The target was a TonB family protein from Nitrospirota.

Target sequence: MEDDDVDMLPEVHVHGLRLHAGQQRRPIPLRMPLPTIPPSLRGEPLDAWMRVRFLVKATGEATMVVLEPTDHRELTLAAVDVLERWTFLPQMDGDTPVDGELTVKIHFRTP

Starting binder: DQYFLFKDPEAFKEYLRDYVDELKENGLGKDLDFDAAYASMISQDAKSVAIELRIDENGNSELTIELTFP

The predicted pose of the binder on its target:
Amino acid sequence: MEDDDVDMLPEVHVHGLRLHAGQQRRPIPLRMPLPTIPPSLRGEPLDAWMRVRFLVKATGEATMVVLEPTDHRELTLAAVDVLERWTFLPQMDGDTPVDGELTVKIHFRTP
Amino acid sequence: DQYFLFKDPEAFKEYLRDYVDELKENGLGKDLDFDAAYASMISQDAKSVAIELRIDENGNSELTIELTFP
Repeated sequence: MEDDDVDMLPEVHVHGLRLHAGQQRRPIPLRMPLPTIPPSLRGEPLDAWMRVRFLVKATGEATMVVLEPTDHRELTLAAVDVLERWTFLPQMDGDTPVDGELTVKIHFRTP
Repeated sequence: DQYFLFKDPEAFKEYLRDYVDELKENGLGKDLDFDAAYASMISQDAKSVAIELRIDENGNSELTIELTFP
């Protein structure tokens, strides 16, 4: 029964985020508008996903690469347009911002 | 592995707020526009949003976002 849980823990706010000297923390999105389904796909069964990688500079400036697009070209393009607006807190090495990357998987589904 | 599962975007926003506050306490992130970040996480069309951040033992992370639409 509990074996079906997908690590449905209460939100854990401090583990993995607290910085200590010598620890690194990967980039985290700060502004992250969420993509939506283009009109041509609304009202249809949908179970699609994509994976992107953000290359985030120490300044917080980011660029994005699509690693795995969805199987719907319109959906991928609409999502990319939104994801390009994301901003990030940079990767941190202790108190020092450094270049880093973050992989993001987005799953789009209808009931 | 470490896993952070947020049941909705508001929980993720609170997580970001705590992180930004920690950076500010350490003299970092003074120029961050945190209010805009809160506004930009709202999805107008999604019925539900699940956000998961996984961090493996090597420190690699992947953010997974599940968007469910009507």

None of these binders was made or tested; structures and outcomes alike were computed.

## Variant 1: positions 19, 22 and 33

The starting binder, as the first reference, received aspartate in place of Tyr19, glutamine in place of Glu22 and glutamate in place of Asp33. Tyr19 had rested against target Arg25, Ile28 and Leu89, while Glu22 and Asp33 formed salt bridges with target Arg25 and Arg31, respectively. The variant was predicted to be about as good a binder as the reference, which stayed. Asp19 still reached target Ile28, Gln22 hydrogen-bonded to Arg25, and Glu33 lost steady contact, suggesting neither salt bridge was essential.

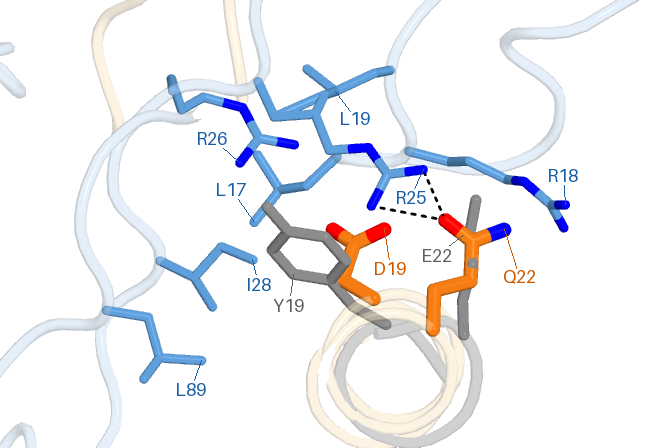
Aspartate in place of Tyr19 and glutamine in place of Glu22 near target Arg25, Ile28 and Leu89, with old side chains gray, new ones orange and target residues blue. The close-ups each come from a single predicted structure, whose polar contacts are dashed; a bond that most other predictions lack is treated as absent in the text.

## Variant 2: positions 36, 62 and 63

Asparagine replaced binder Ala36, leucine replaced Glu62 and alanine replaced Leu63. On the target, Ala36 had grazed Arg31, Glu62 had paired with Arg51, and Leu63 had lain against Pro29 and Val104. With these substitutions, the modelled binder bound more loosely, and they were dropped. Asn36 engaged target Arg31 and Leu62 touched Thr103. Ala63 kept its backbone hydrogen bonds but now touched target Leu102, so lost hydrophobic bulk may have contributed.

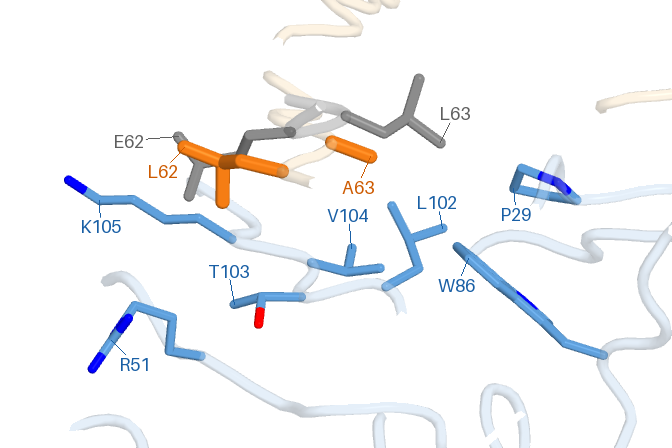
Alanine in place of Leu63 and leucine in place of Glu62, near target Pro29, Arg51 and Val104.

## Variant 3: positions 43 and 67

The binder took valine in place of Ser43 and isoleucine in place of Leu67. Both originals had touched target Leu34, and Leu67 also Pro35, Ile106 and Phe108. Predicted binding paralleled that of the reference, which was retained. Both new side chains met only target Leu34, but Ile67 preserved the backbone pairing and hydrophobic character, which perhaps sufficed.

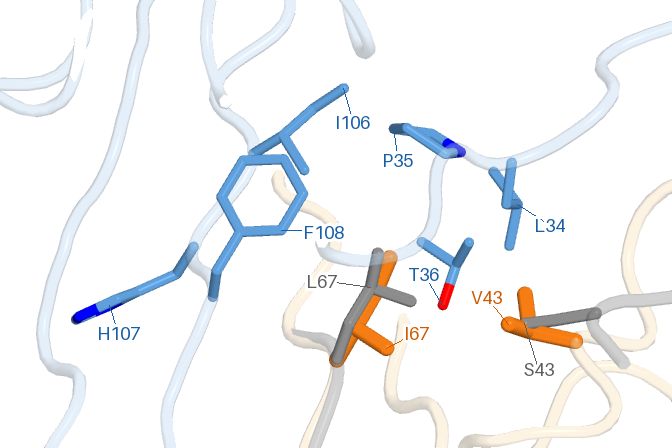
Isoleucine in place of Leu67 and valine in place of Ser43, near target Leu34 and Phe108.

## Variant 4: positions 37, 45 and 62

Lysines replaced binder Ala37 and Asp45, and proline replaced Glu62. On the target, Ala37 had contacted Leu30 and Arg31, Asp45 Thr36 and Arg42, and Glu62 Arg51, Thr103 and Lys105. With these present, the binder's predicted hold loosened greatly, and the reference stood. No reliable placement emerged. Proline may have distorted the binder strand, and Lys45 may have repelled target Arg42.

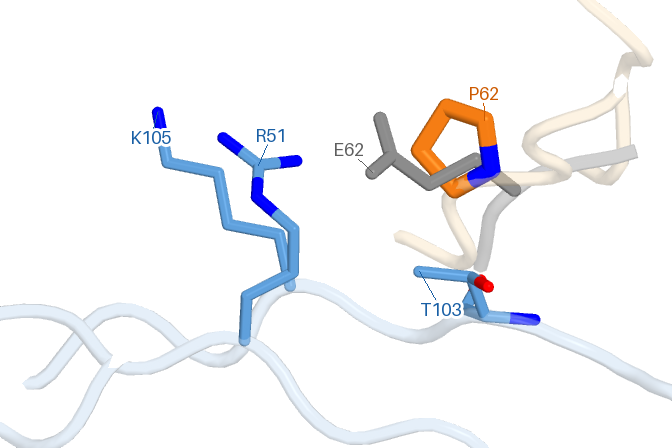
Proline in place of Glu62, near target Arg51, Thr103 and Lys105.

## Variant 5: positions 16 and 62

Isoleucine replaced binder Leu16, which had brushed target Ile28 through Leu30, and arginine replaced Glu62, the partner of target Arg51. With both included, the binder was expected to track the reference closely, and neither was kept. Ile16 settled against target Ile28, while Arg62 only skimmed Leu102 and Thr103. The Arg51 salt bridge thus seemed dispensable.

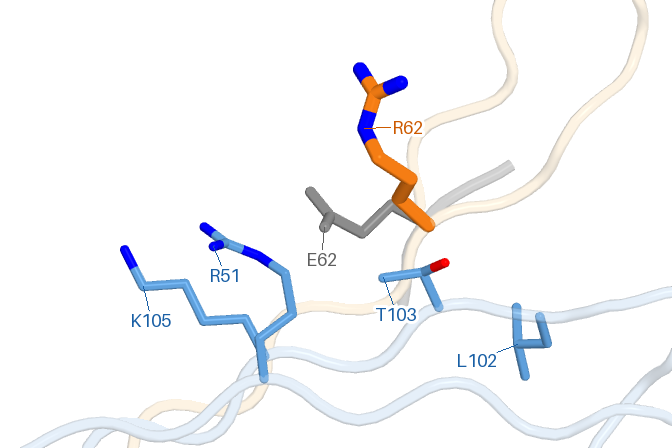
Arginine in place of Glu62, near target Arg51, Leu102 and Thr103.

## Variant 6: positions 19 and 40

The binder received methionine in place of Tyr19, which had met target Arg25, Ile28 and Leu89, and threonine in place of Ser40, which had hydrogen-bonded to the target's Met32 backbone. The pair appeared inconsequential for predicted binding and was set aside. Met19 touched target Leu17 and Ile28; Thr40 kept the hydrogen bond and added Pro33. Similar chemistry probably explained the tolerance.

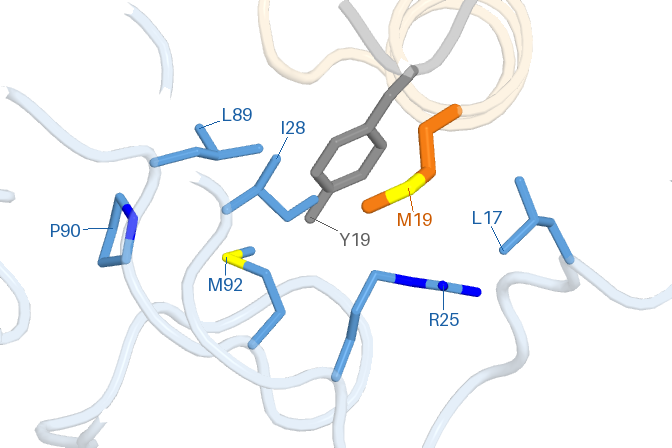
Methionine in place of Tyr19, near target Leu17, Ile28 and Leu89.

## Variant 7: positions 15 and 59

Isoleucine replaced binder Tyr15, which had covered target Leu17 and Ile28, and leucine replaced Gly59, whose backbone bonded to target Arg26. The variant was a worse predicted binder than the reference and was discarded. Ile15 reached only target Leu17, while Leu59 kept its bond. Losing either the aromatic ring or glycine's flexibility could have been responsible.

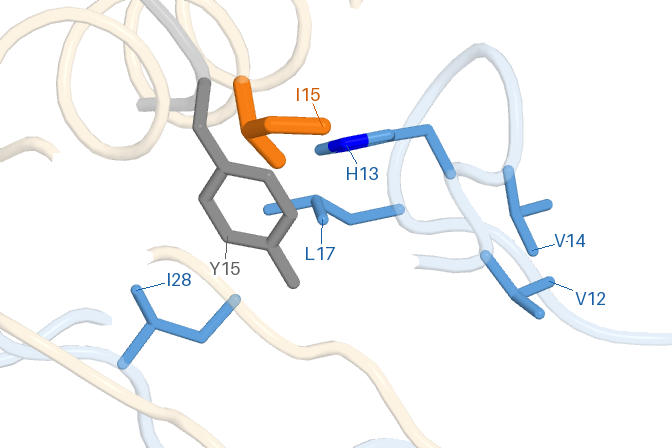
Isoleucine in place of Tyr15, near target Leu17 and Ile28.

## Variant 8: positions 5 and 64

The binder took asparagine in place of Leu5, which had no lasting target contact, and tyrosine in place of Thr64, which had grazed target Lys105. Once these were introduced, the modelled binder bound more loosely, so the reference remained. Asn5 met target Glu11 and Tyr64 engaged Lys105 and His107, but the binder shifted, losing contacts with target Leu17 and Arg25. Those losses perhaps outweighed the gains.

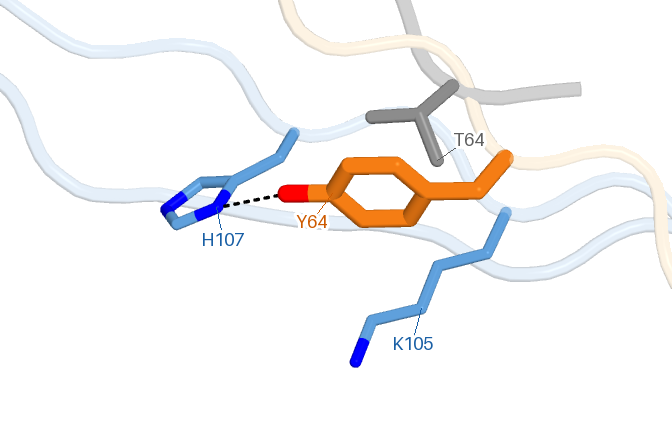
Tyrosine in place of Thr64, near target Lys105 and His107.

## Variant 9: positions 65 and 67

Asparagine replaced binder Ile65 and arginine replaced Leu67. The originals had paired with the target's strand from Lys105 to Arg109, together covering Leu34, Pro35, Trp86, Ile106 and Phe108. Computed binding fell far short of the reference, which stayed. The variant could not be placed with confidence, probably because burying polar and charged groups against this hydrophobic surface was costly.

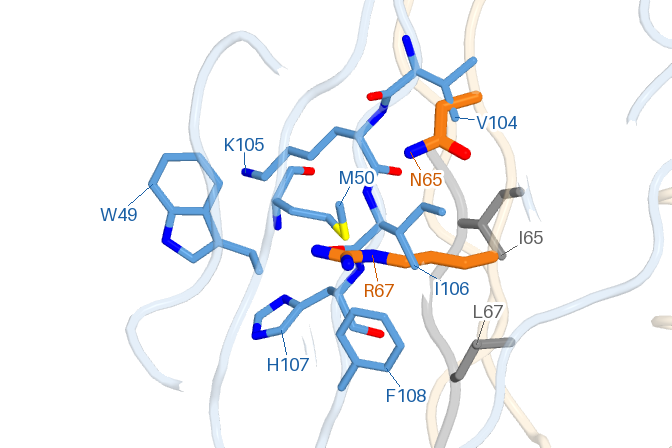
Arginine in place of Leu67 and asparagine in place of Ile65, overlaid on the reference pose near target Val104, Ile106 and Phe108.

## Variant 10: positions 32, 37 and 60

Proline replaced binder Leu32, glycine replaced Ala37 and aspartate replaced Asn60. On the target, Leu32 had touched Leu89, Ala37 had met Leu30 and Arg31, and Asn60 had brushed Arg26. With these present, the predicted hold stayed about the same, and nothing was carried forward. Pro32 and Gly37 largely disengaged, while Asp60 formed a possibly compensating salt bridge with target Arg26.

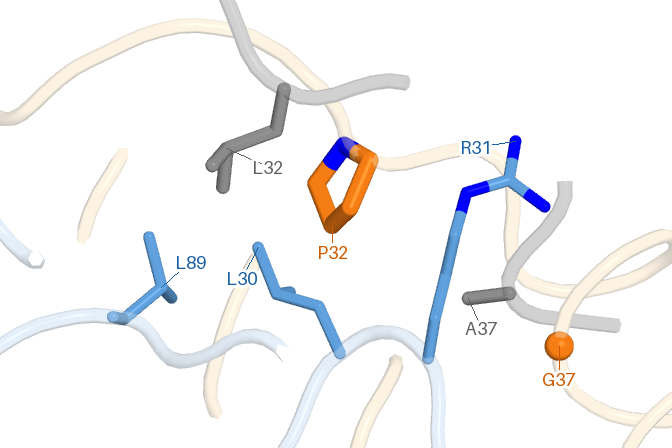
Glycine in place of Ala37 and proline in place of Leu32, near target Leu30, Arg31 and Leu89.

## Variant 11: positions 5 and 12

The binder received arginine in place of Leu5, which lacked steady contact, and glutamine in place of Phe12, which had sat against target Ile28, Pro29 and Met32. With both included, it was predicted to underperform the reference and was dropped. The pose moved, Arg5 paired with target Glu11, and Gln12 lost contact. Losing the ring plausibly hurt, although the earlier variant lacking Leu5 had also shifted and declined.

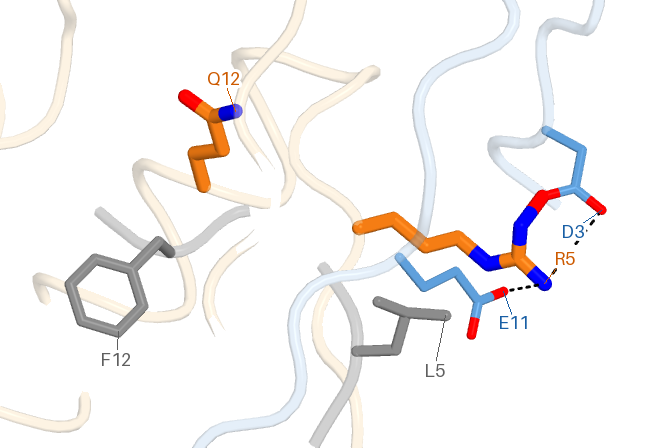
Glutamine in place of Phe12 and arginine in place of Leu5, with target Asp3 and Glu11 and the old binder overlaid on the new pose.

## Variant 12: positions 3, 16 and 63

Phenylalanines replaced binder Tyr3 and Leu63, and histidine replaced Leu16. Tyr3 had made no stable contact, Leu16 had skimmed target Ile28 through Leu30, and Leu63 had met Pro29 and Val104. The combination appeared detrimental to computed binding and was not kept. Phe3 remained unengaged, His16 touched target Ile28, and Phe63 retained leucine's partners. Binder Ser43 left target Leu34, but the contacts offered no clear explanation.

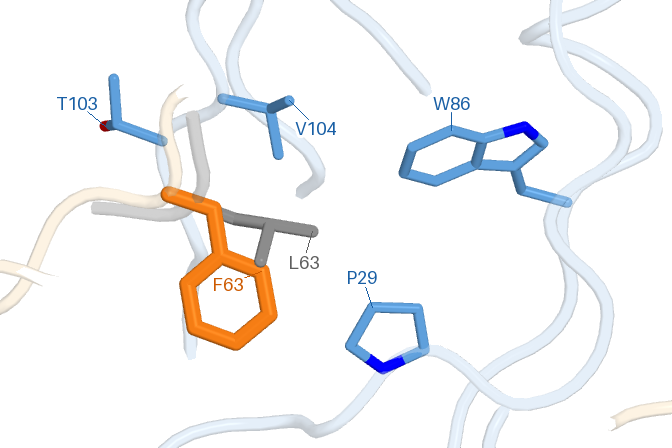
Phenylalanine in place of Leu63, near target Pro29, Trp86 and Val104.

## Variant 13: positions 33 and 65

The binder took proline in place of Asp33, the partner of target Arg31, and methionine in place of Ile65, which had leaned on target Leu34 and Trp86. This was a worse predicted binder than the reference, which stood. Met65 kept those neighbors, whereas Pro33 lost the salt bridge. Since variant 1 had tolerated that loss, proline's rigidity or methionine's different shape seemed likelier causes.

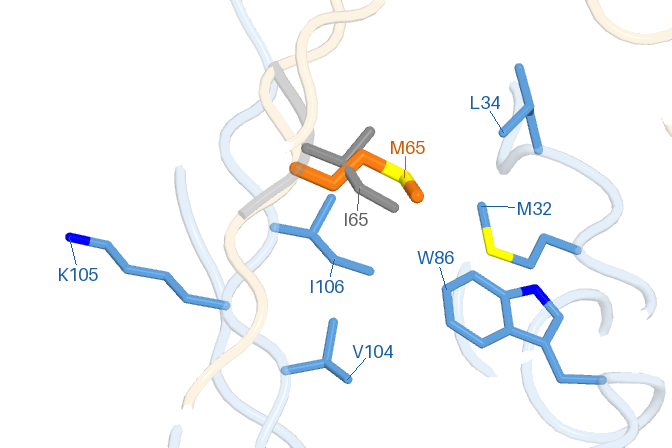
Methionine in place of Ile65, near target Leu34 and Trp86.

## Variant 14: positions 61, 68 and 69

Aspartate replaced binder Ser61, isoleucine replaced Thr68 and leucine replaced Phe69. On the target, Ser61 had touched Arg26, Thr68 Pro111, and Phe69 Thr36, Ile37 and Phe108. With these substitutions, the modelled binder bound far more loosely, and they were discarded. Asp61 gained a salt bridge to target Arg26, though binder Gly59 lost its bond there, and Ile68 stayed on target Pro111. Leu69 kept target Ile37 but exchanged Thr36 and Phe108 for Leu46, Arg109 and Thr110. Lost aromatic packing was a plausible cause, though never isolated.

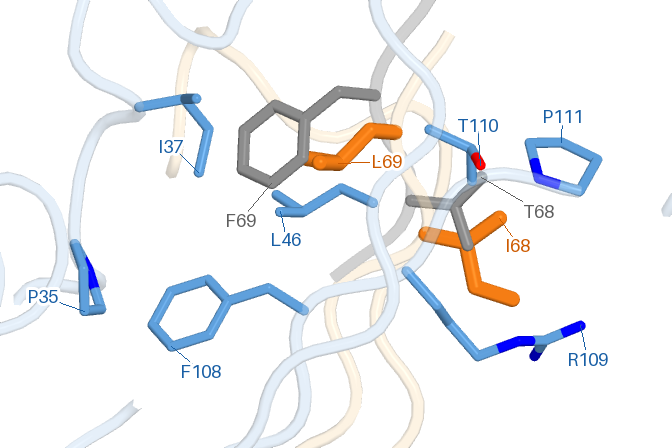
Leucine in place of Phe69 and isoleucine in place of Thr68, near target Ile37, Phe108 and Pro111.

## Variant 15: positions 29, 41 and 63

Phenylalanine replaced binder Gly29, isoleucine replaced Met41 and methionine replaced Leu63. Gly29 had lacked steady contact, Met41 had touched target Met32, and Leu63 had met Pro29 and Val104. In predicted binding, the variant outperformed the reference and took its place. Phe29 reached target Pro90, Ile41 spanned Met32 and Leu34, and Met63 kept leucine's contacts. Broader hydrophobic coverage probably helped, but no single substitution could be credited.

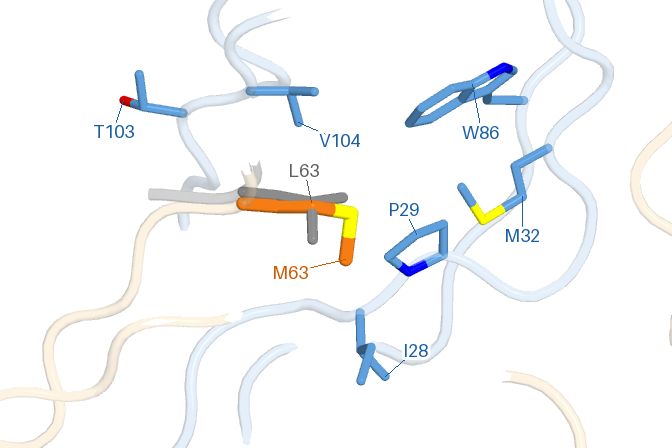
Methionine in place of Leu63, near target Pro29, Trp86 and Val104.

## Variant 16: positions 2 and 42

The new reference received glutamate in place of Gln2 and threonine in place of Ile42, which had grazed target Leu17 and Leu34, respectively. With both present, the predicted hold tightened, and both were kept. Glu2 lay against target Leu19, while Thr42 only brushed Leu9, Pro10 and Leu34. The binder shifted, its Leu5 backbone pairing with target Gly16 and its Phe6 meeting target Val14. The gain probably came through this repositioning.

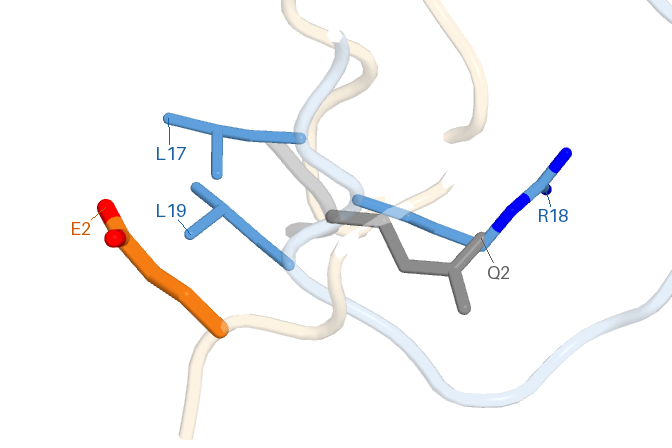
Glutamate in place of Gln2, near target Leu17, Arg18 and Leu19, with the old binder overlaid on the new pose.

## What the predictions favored

Variant 16, carrying Glu2, Phe29, Ile41, Thr42 and Met63, was the best overall, with far better predicted binding than the start and a confidently modelled interface.

Final binder: DEYFLFKDPEAFKEYLRDYVDELKENGLFKDLDFDAAYASITSQDAKSVAIELRIDENGNSEMTIELTFP

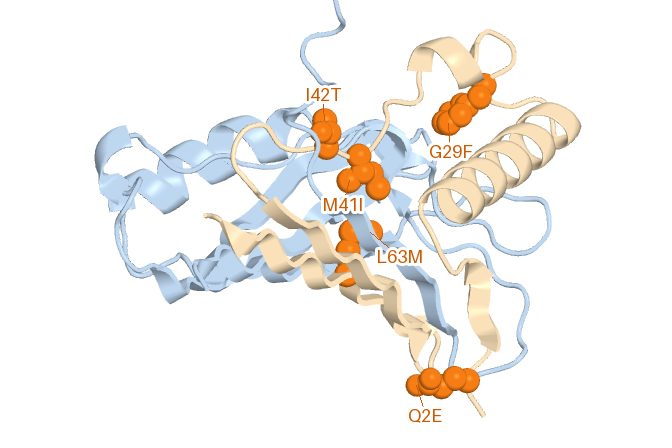
The final complex, with the target pale blue, the binder pale orange and side chains differing from the start as orange spheres.

The predictions favored a binder strand paired with target Thr103 through Arg109, with a hydrophobic residue at every second position: methionine or leucine at 63, isoleucine at 65, leucine or isoleucine at 67, and phenylalanine at 69. In the best design, binder residues 3 to 8 and 47 to 55 also paired with the target strand spanning Glu11 to Leu19.

Around these strands, the models favored keeping binder Leu5 and the aromatic Phe12 and Tyr15 beside target Ile28, with hydrophobic residues at 29 and 41 facing target Pro90 and Met32. Binder position 19 and the salt bridges from 22, 33 and 62 looked more forgiving. Because substitutions always came in groups, the cautions remained inferences: the predictions disfavored polar residues at 12, 65 and 67, alanine or phenylalanine at 63, loss of the ring at 69, and proline at 33 or 62.